The target is a YlxP-like protein from Bhargavaea.

Target sequence: MIVAAECEFFLYDTHSLKEKRAILQRMLTRARQQFNVSIAETDHQDLWQRAGITLAAASSSGTVAEREIDRVLNFLMSHSGWEMTSSKKYHL

Starting nanobody (VHH), numbered sequentially along the chain: QVQLVETGGGLVQPGGSLRLSCAASGFTFSDSGMGWARQVPGKGLEWVSYINAGGRIYYQDSVKGRFTISRDNAKSTVYLQMNSLKPEDTAVYYCATFYRKGGWFDNEESWGQGTQVTVSS

In silico complex, binder last:
Amino acid sequence: MIVAAECEFFLYDTHSLKEKRAILQRMLTRARQQFNVSIAETDHQDLWQRAGITLAAASSSGTVAEREIDRVLNFLMSHSGWEMTSSKKYHL
Amino acid sequence: QVQLVETGGGLVQPGGSLRLSCAASGFTFSDSGMGWARQVPGKGLEWVSYINAGGRIYYQDSVKGRFTISRDNAKSTVYLQMNSLKPEDTAVYYCATFYRKGGWFDNEESWGQGTQVTVSS
């Protein structure tokens, strides 16, 4: 069972691509360490105020996979330096 | 139905001041970030200022020290106080939000109709 999500963020407090990459590296690394997910920036890599992020979880239970996705999204949304502007969830 | 209505635009001389207001409805204002973007004639849309639900604020470098964003959650209104206005500040100013439509993971971008600001002698 695989659950995935695509989400987009607005980085309102970022003034350079280097600053954006530092924030993403920290947030994505923490997500990989704390949760059982695959996660990467998949869109807007050349824009400093936007980020497109894709994440996926696999489990023998679809409910467990979906819960892990929801926990990661809550973690990402807890960071005060950006706003989630859209998201889409997929059950595969 | 989400609505954002900007007011307070107009014609002002260089060095003058204006205060923009954006009245919001149709979503939980206190849980949403609010911002201002502008469309400069012949150029693309650019973000001017943003205030998140917790009060953290962003300003574009060109307006820092001259513009002040604030919000009044009781009135569901965001403001942009614009001081020391310059001709390059001439633009249509739009209010915008990234509100939660129905849940934690259901955010949507919404924009107002815009208000014209003209800075000219």

All structures and effects of edits described here are inferred from computation, not measured.

## Step 1: position 98

The complex between the target and the nanobody bearing p.Phe98Tyr is predicted to be looser than with the starting design, our first reference. The edit adds a hydroxyl to a CDR3 ring. Neither version settles into a reliable pose, so contacts can't explain the drop, and Phe98 stays.

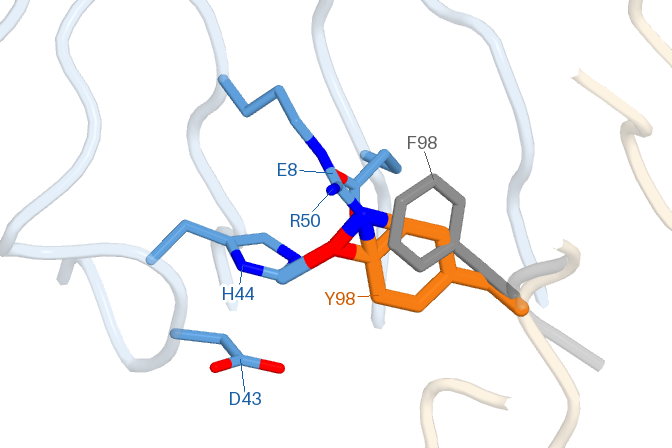
Close-up of p.Phe98Tyr near target Glu8, Asp43, His44 and Arg50, with the old binder laid onto the new pose (old side chain gray, new orange, target blue). Throughout, dashed lines are the polar contacts of just the one model drawn; the text counts only contacts that most of the models share.

## Step 2: position 58

Next is p.Tyr58Asn, and this binder is expected to bind more weakly than the reference. A CDR2 aromatic becomes a small amide, again with no dependable pose to interpret. Tyr58 remains.

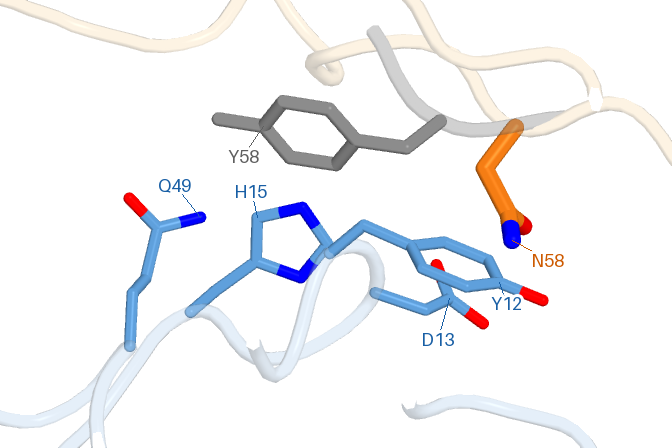
p.Tyr58Asn with target Tyr12, Asp13, His15 and Gln49.

## Step 3: positions 56, 58 and 59

As for p.Arg56Phe, p.Tyr58Leu and p.Tyr59Leu, the binder ends up with worse predicted binding. CDR2 becomes greasier, but its placement on the target is still unresolved. None is kept.

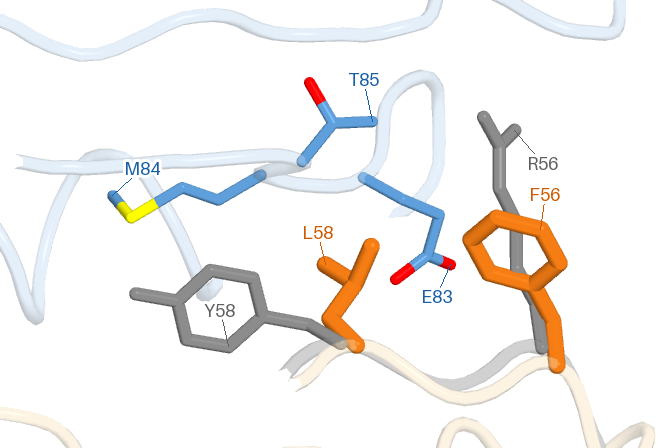
p.Tyr58Leu and p.Arg56Phe near target Glu83, Met84 and Thr85, with the old binder laid onto the new pose.

## Step 4: position 107

When p.Asn107Phe is modeled, the complex is stabilized. A well-defined pose now emerges, with this CDR3 ring lying against target Met77, Met84 and Thr85. Methionines offer a flexible, nonpolar surface that probably suits phenylalanine much better than a polar amide. This design becomes the reference.

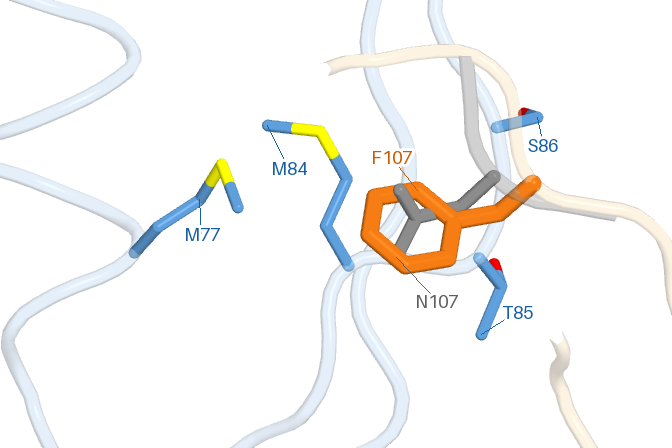
p.Asn107Phe with target Met77, Met84, Thr85 and Ser86.

## Step 5: positions 56, 58 and 98

The p.Arg56Ser, p.Tyr58Ala and p.Phe98Gln variant is predicted to lose a great deal of affinity. In the reference, binder Arg56 hydrogen-bonds to target Ser80, Tyr58 rests against target Tyr12, Asp13 and His15, and Phe98 sits on target Phe10, Arg50 and Thr85. With all three replaced, the pose becomes uncertain. The blame can't be divided, and the edits are dropped.

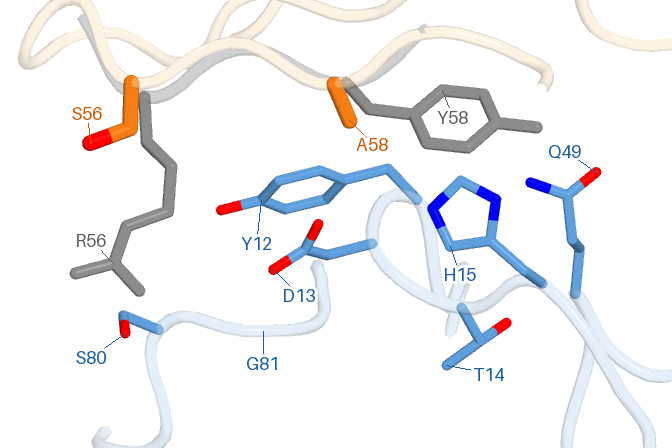
p.Tyr58Ala and p.Arg56Ser near target Tyr12, Asp13, His15 and Ser80, with the variant laid onto the earlier pose.

## Step 6: positions 52 and 98

Carrying p.Asn52Val and p.Phe98Ser, the binder is severely impaired in predicted binding, and no clear pose survives. Valine's side chain can't make the hydrogen bond that Asn52 forms with target Tyr12, and serine offers little to cover target Phe10. Either loss could matter, and the reference stands.

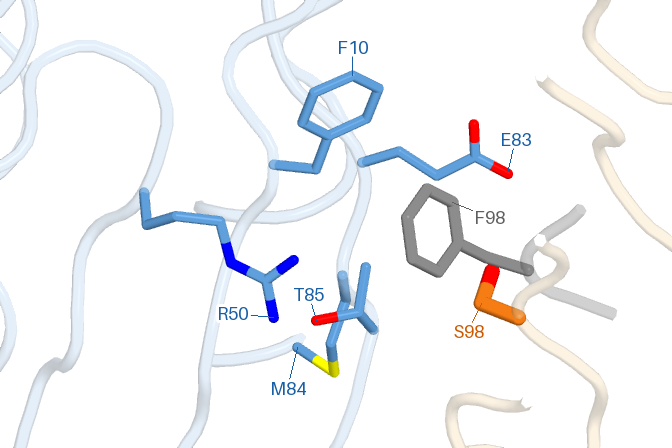
p.Phe98Ser with target Phe10, Arg50 and Thr85.

## Step 7: positions 32, 58 and 104

The complex formed with p.Ser32Ala, p.Tyr58Ser and p.Trp104Pro is predicted to be tighter than with the reference. Ser58 gives up tyrosine's contact with target His15 but stays against Tyr12 and Asp13, adding hydrogen bonds to Asp13 and the backbone of Tyr12. Nearby, binder Asn52 gains a hydrogen bond to the target's Ser80 backbone, and Arg56 now lies against Asp13.

In CDR3, Pro104 loses tryptophan's hydrogen bond to target Asn74 and only grazes Met77. Position 32, in CDR1, has no lasting contact either way. A small hydroxyl at 58 may let CDR2 fit the target loop more closely, but no edit is isolated. All three carry forward.

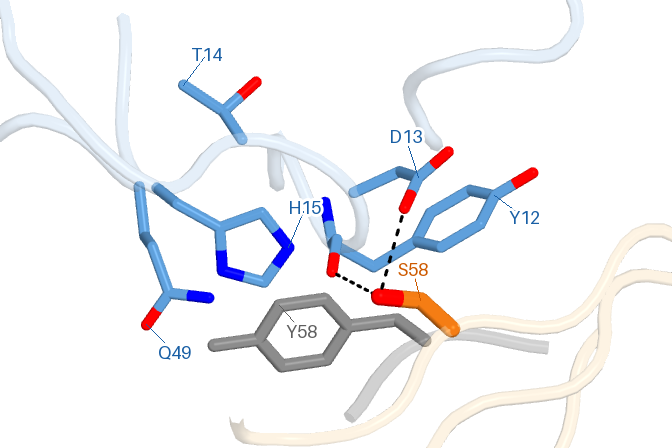
p.Tyr58Ser with target Tyr12, Asp13 and His15.

## Step 8: position 98

With p.Phe98His, the binder is expected to bind more weakly than the reference. Histidine touches the same target residues, Phe10 and Thr85, so the contacts alone don't explain it. A smaller, more polar ring plausibly covers this patch less well, and a dislike of polarity here would also fit the tyrosine in step 1. Phe98 stays.

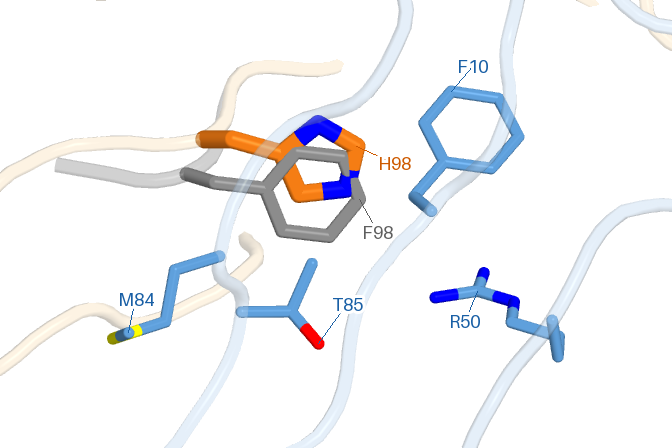
p.Phe98His with target Phe10, Arg50, Met84 and Thr85.

## Step 9: positions 56, 105 and 109

As for p.Arg56Lys, p.Phe105Leu and p.Glu109Asp, predicted binding ends up far worse. The swaps look conservative, yet the pose is no longer reliable. In the reference, Arg56 forms a salt bridge with target Asp13 and a hydrogen bond with Ser80, which lysine's lone amino group may struggle to combine. Phe105 spreads over Asp70, Leu73, Asn74 and Met77 on the target helix, a broad area for leucine to cover. Glu109 has no persistent contact. The set is discarded.

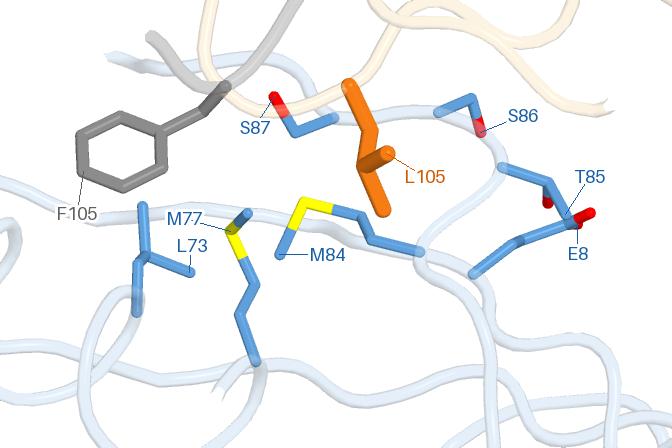
p.Phe105Leu near target Leu73, Met77, Met84 and Ser87, with the variant laid onto the earlier pose.

## Step 10: positions 98 and 109

When p.Phe98Met and p.Glu109Trp are modeled, the complex is strongly destabilized and loses its defined pose. Methionine is nonpolar but has no flat face to offer target Phe10, while tryptophan adds bulk where glutamate held no steady contact. Either could be responsible, and neither is kept.

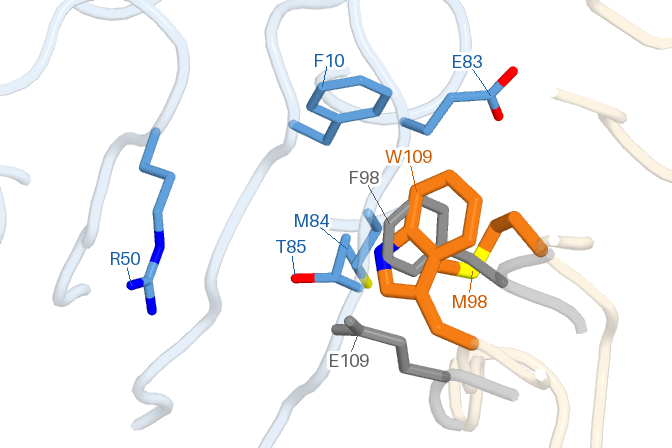
p.Phe98Met and p.Glu109Trp with target Phe10, Arg50, Glu83 and Thr85.

## Step 11: positions 50 and 108

The p.Tyr50Trp and p.Glu108Ser variant gains predicted affinity. In CDR2, Trp50 keeps tyrosine's packing against target Phe10, Tyr12 and Glu83 and adds a hydrogen bond to Glu83. Indole suits such a mixed site, offering a broad ring to the aromatics and an NH to the carboxylate. Position 108 in CDR3 only brushes target Thr85 before and after, though removing its charge could contribute too. Both edits enter the reference.

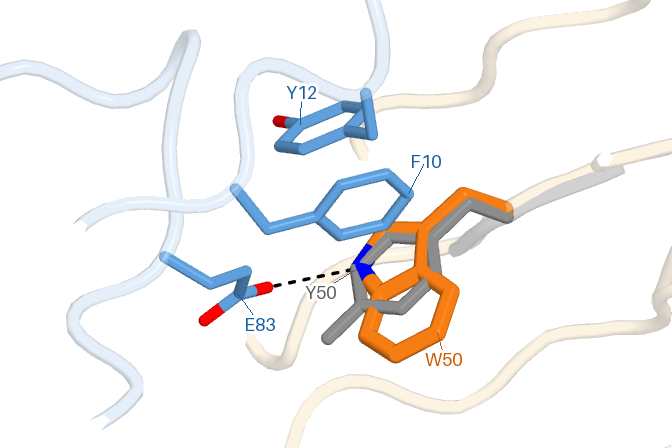
p.Tyr50Trp with target Phe10, Tyr12 and Glu83.

## Step 12: positions 33, 56 and 58

Carrying p.Gly33Arg, p.Arg56His and p.Ser58Tyr, the binder is expected to be heavily impaired relative to the reference, and its placement is unclear. Arginine may crowd CDR1 where Gly33 just reaches target Glu83, and histidine is a short, mostly neutral substitute for the salt bridge to target Asp13. The edits also remove Ser58's hydrogen-bonding side chain, although tyrosine there was compatible with the step 4 pose. All are dropped.

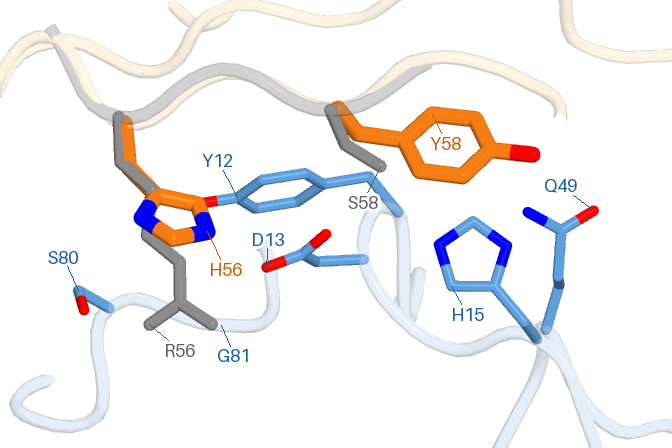
p.Ser58Tyr and p.Arg56His near target Tyr12, Asp13, His15 and Ser80, with the variant laid onto the earlier pose.

## Step 13: positions 56, 105 and 108

The complex formed with p.Arg56Phe, p.Phe105Tyr and p.Ser108Asn is predicted to be much looser than with the reference. Tyr105 retains the helix packing and the backbone hydrogen bond to target Ser87, and even adds hydrogen bonds to target Asn74 and the Asp70 backbone. Phe56, however, merely skims target Tyr12, losing arginine's bonds to Asp13 and Ser80. Binder Asn52 also lets go of the Ser80 backbone, and Asn108 makes no stable contact. The CDR2 losses seem the likeliest cause, though that isn't isolated. The reference holds.

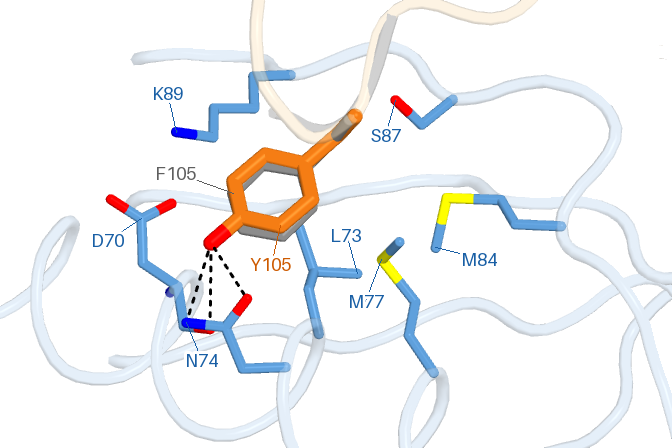
p.Phe105Tyr with target Asp70, Leu73, Asn74, Met77 and Ser87.

## Step 14: position 59

With p.Tyr59Phe, the binder is predicted to bind about as strongly as the reference. Either ring makes only glancing contact with target His15, so the hydroxyl appears to do little. Tyr59 is retained.

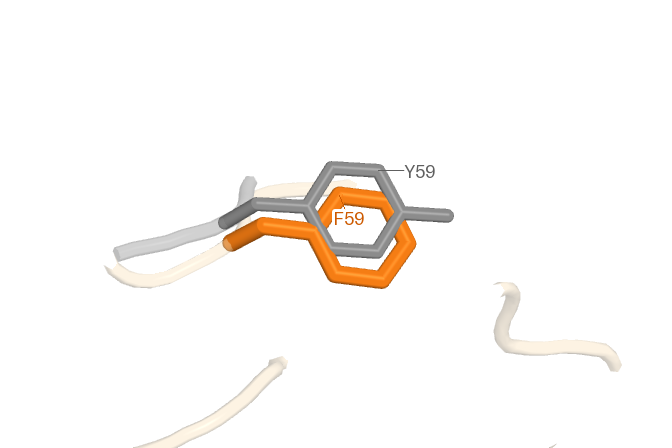
p.Tyr59Phe, with no target residue close enough to be drawn.

## Step 15: positions 59, 100 and 107

As for p.Tyr59Val, p.Arg100Lys and p.Phe107Asp, the binder ends up with much worse predicted binding and no settled pose. Tyr59 and Arg100 are peripheral, grazing target His15 and Met77 respectively. That makes Asp107 the main suspect, since it puts a charge where a ring covers the target's methionines. None of these carries forward.

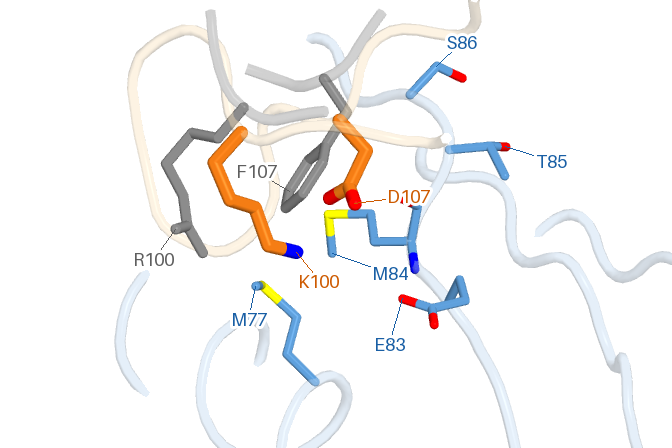
p.Phe107Asp and p.Arg100Lys near target Met77, Met84 and Thr85, with the variant laid onto the earlier pose.

## Step 16: positions 98, 100 and 105

When p.Phe98Glu, p.Arg100Val and p.Phe105Thr are modeled, the complex is sharply destabilized and the pose is lost. CDR3 trades the rings covering target Phe10 and the helix around Leu73 for a carboxylate and a small polar group. That probably matters more than the light contact at 100. The reference is unchanged.

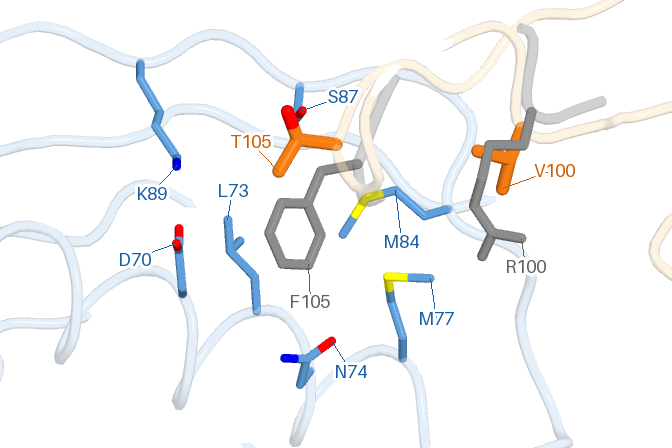
p.Phe105Thr and p.Arg100Val near target Asp70, Leu73, Asn74 and Met77, with the variant laid onto the earlier pose.

## Step 17: positions 52, 56 and 108

The p.Asn52Asp, p.Arg56Asn and p.Ser108Tyr variant is predicted to lose much of its affinity. Asp52 still packs against and hydrogen-bonds to target Tyr12, but the bond to the Ser80 backbone is gone, perhaps because aspartate lacks asparagine's donor group. Asn56 hardly reaches target Tyr12 and Ser80 and has no salt bridge to Asp13, while Tyr108 finds no steady partner. CDR2 also turns more negative beside target Asp13 and Glu83, which may add repulsion. These edits are dropped.

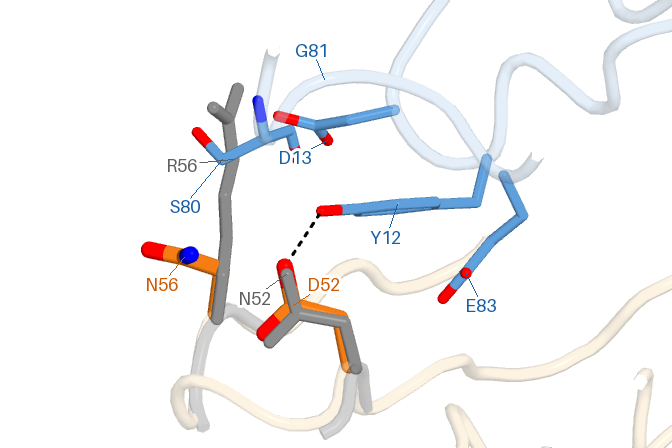
p.Asn52Asp and p.Arg56Asn with target Tyr12, Asp13, Ser80 and Glu83.

## The resulting design

The best design overall comes from step 11 and carries p.Ser32Ala, p.Tyr50Trp, p.Tyr58Ser, p.Trp104Pro, p.Asn107Phe and p.Glu108Ser. It is predicted to bind far better than the start, with a confidently modeled interface.

Final sequence: QVQLVETGGGLVQPGGSLRLSCAASGFTFSDAGMGWARQVPGKGLEWVSWINAGGRISYQDSVKGRFTISRDNAKSTVYLQMNSLKPEDTAVYYCATFYRKGGPFDFSESWGQGTQVTVSS

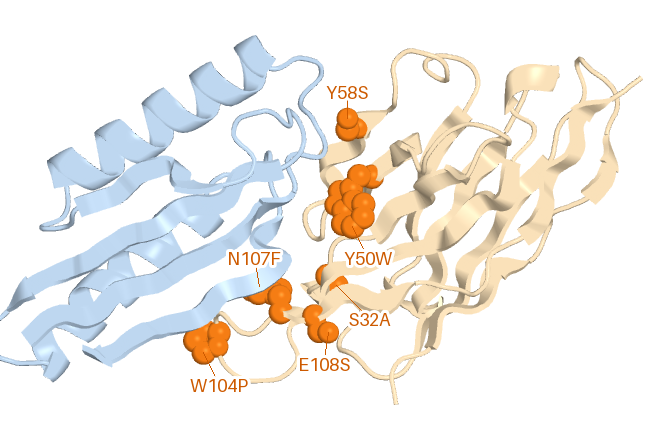
The whole final complex, with the target pale blue, the binder pale orange and side chains that differ from the start as orange spheres.

## What this target wants

The predictions favor aromatic cover over the target's nonpolar patches. Binder Phe107 lies on Met77, Met84 and Thr85, and Phe105 lies on the helix from Asp70 to Met77 while its backbone bonds to Ser87. Target Phe10 is covered by binder Phe98, Trp50 and framework Trp47, with Trp50 also bonding to Glu83. The cleanest evidence is for phenylalanine at 107 and 98, where single edits make the comparison.

Around target Tyr12, Asp13 and Ser80, they favor well-placed hydrogen bond donors in CDR2: an amide at 52, arginine at 56 and a small hydroxyl at 58. Every variant replacing Arg56 fares worse, though always alongside other edits.

The changes to avoid, by these predictions, are polar replacements at 98 and 107, and probably smaller side chains at 105 and any loss of donors or positive charge at 52 and 56. Extra hydrogen bonds at one spot may not make up for losses at another.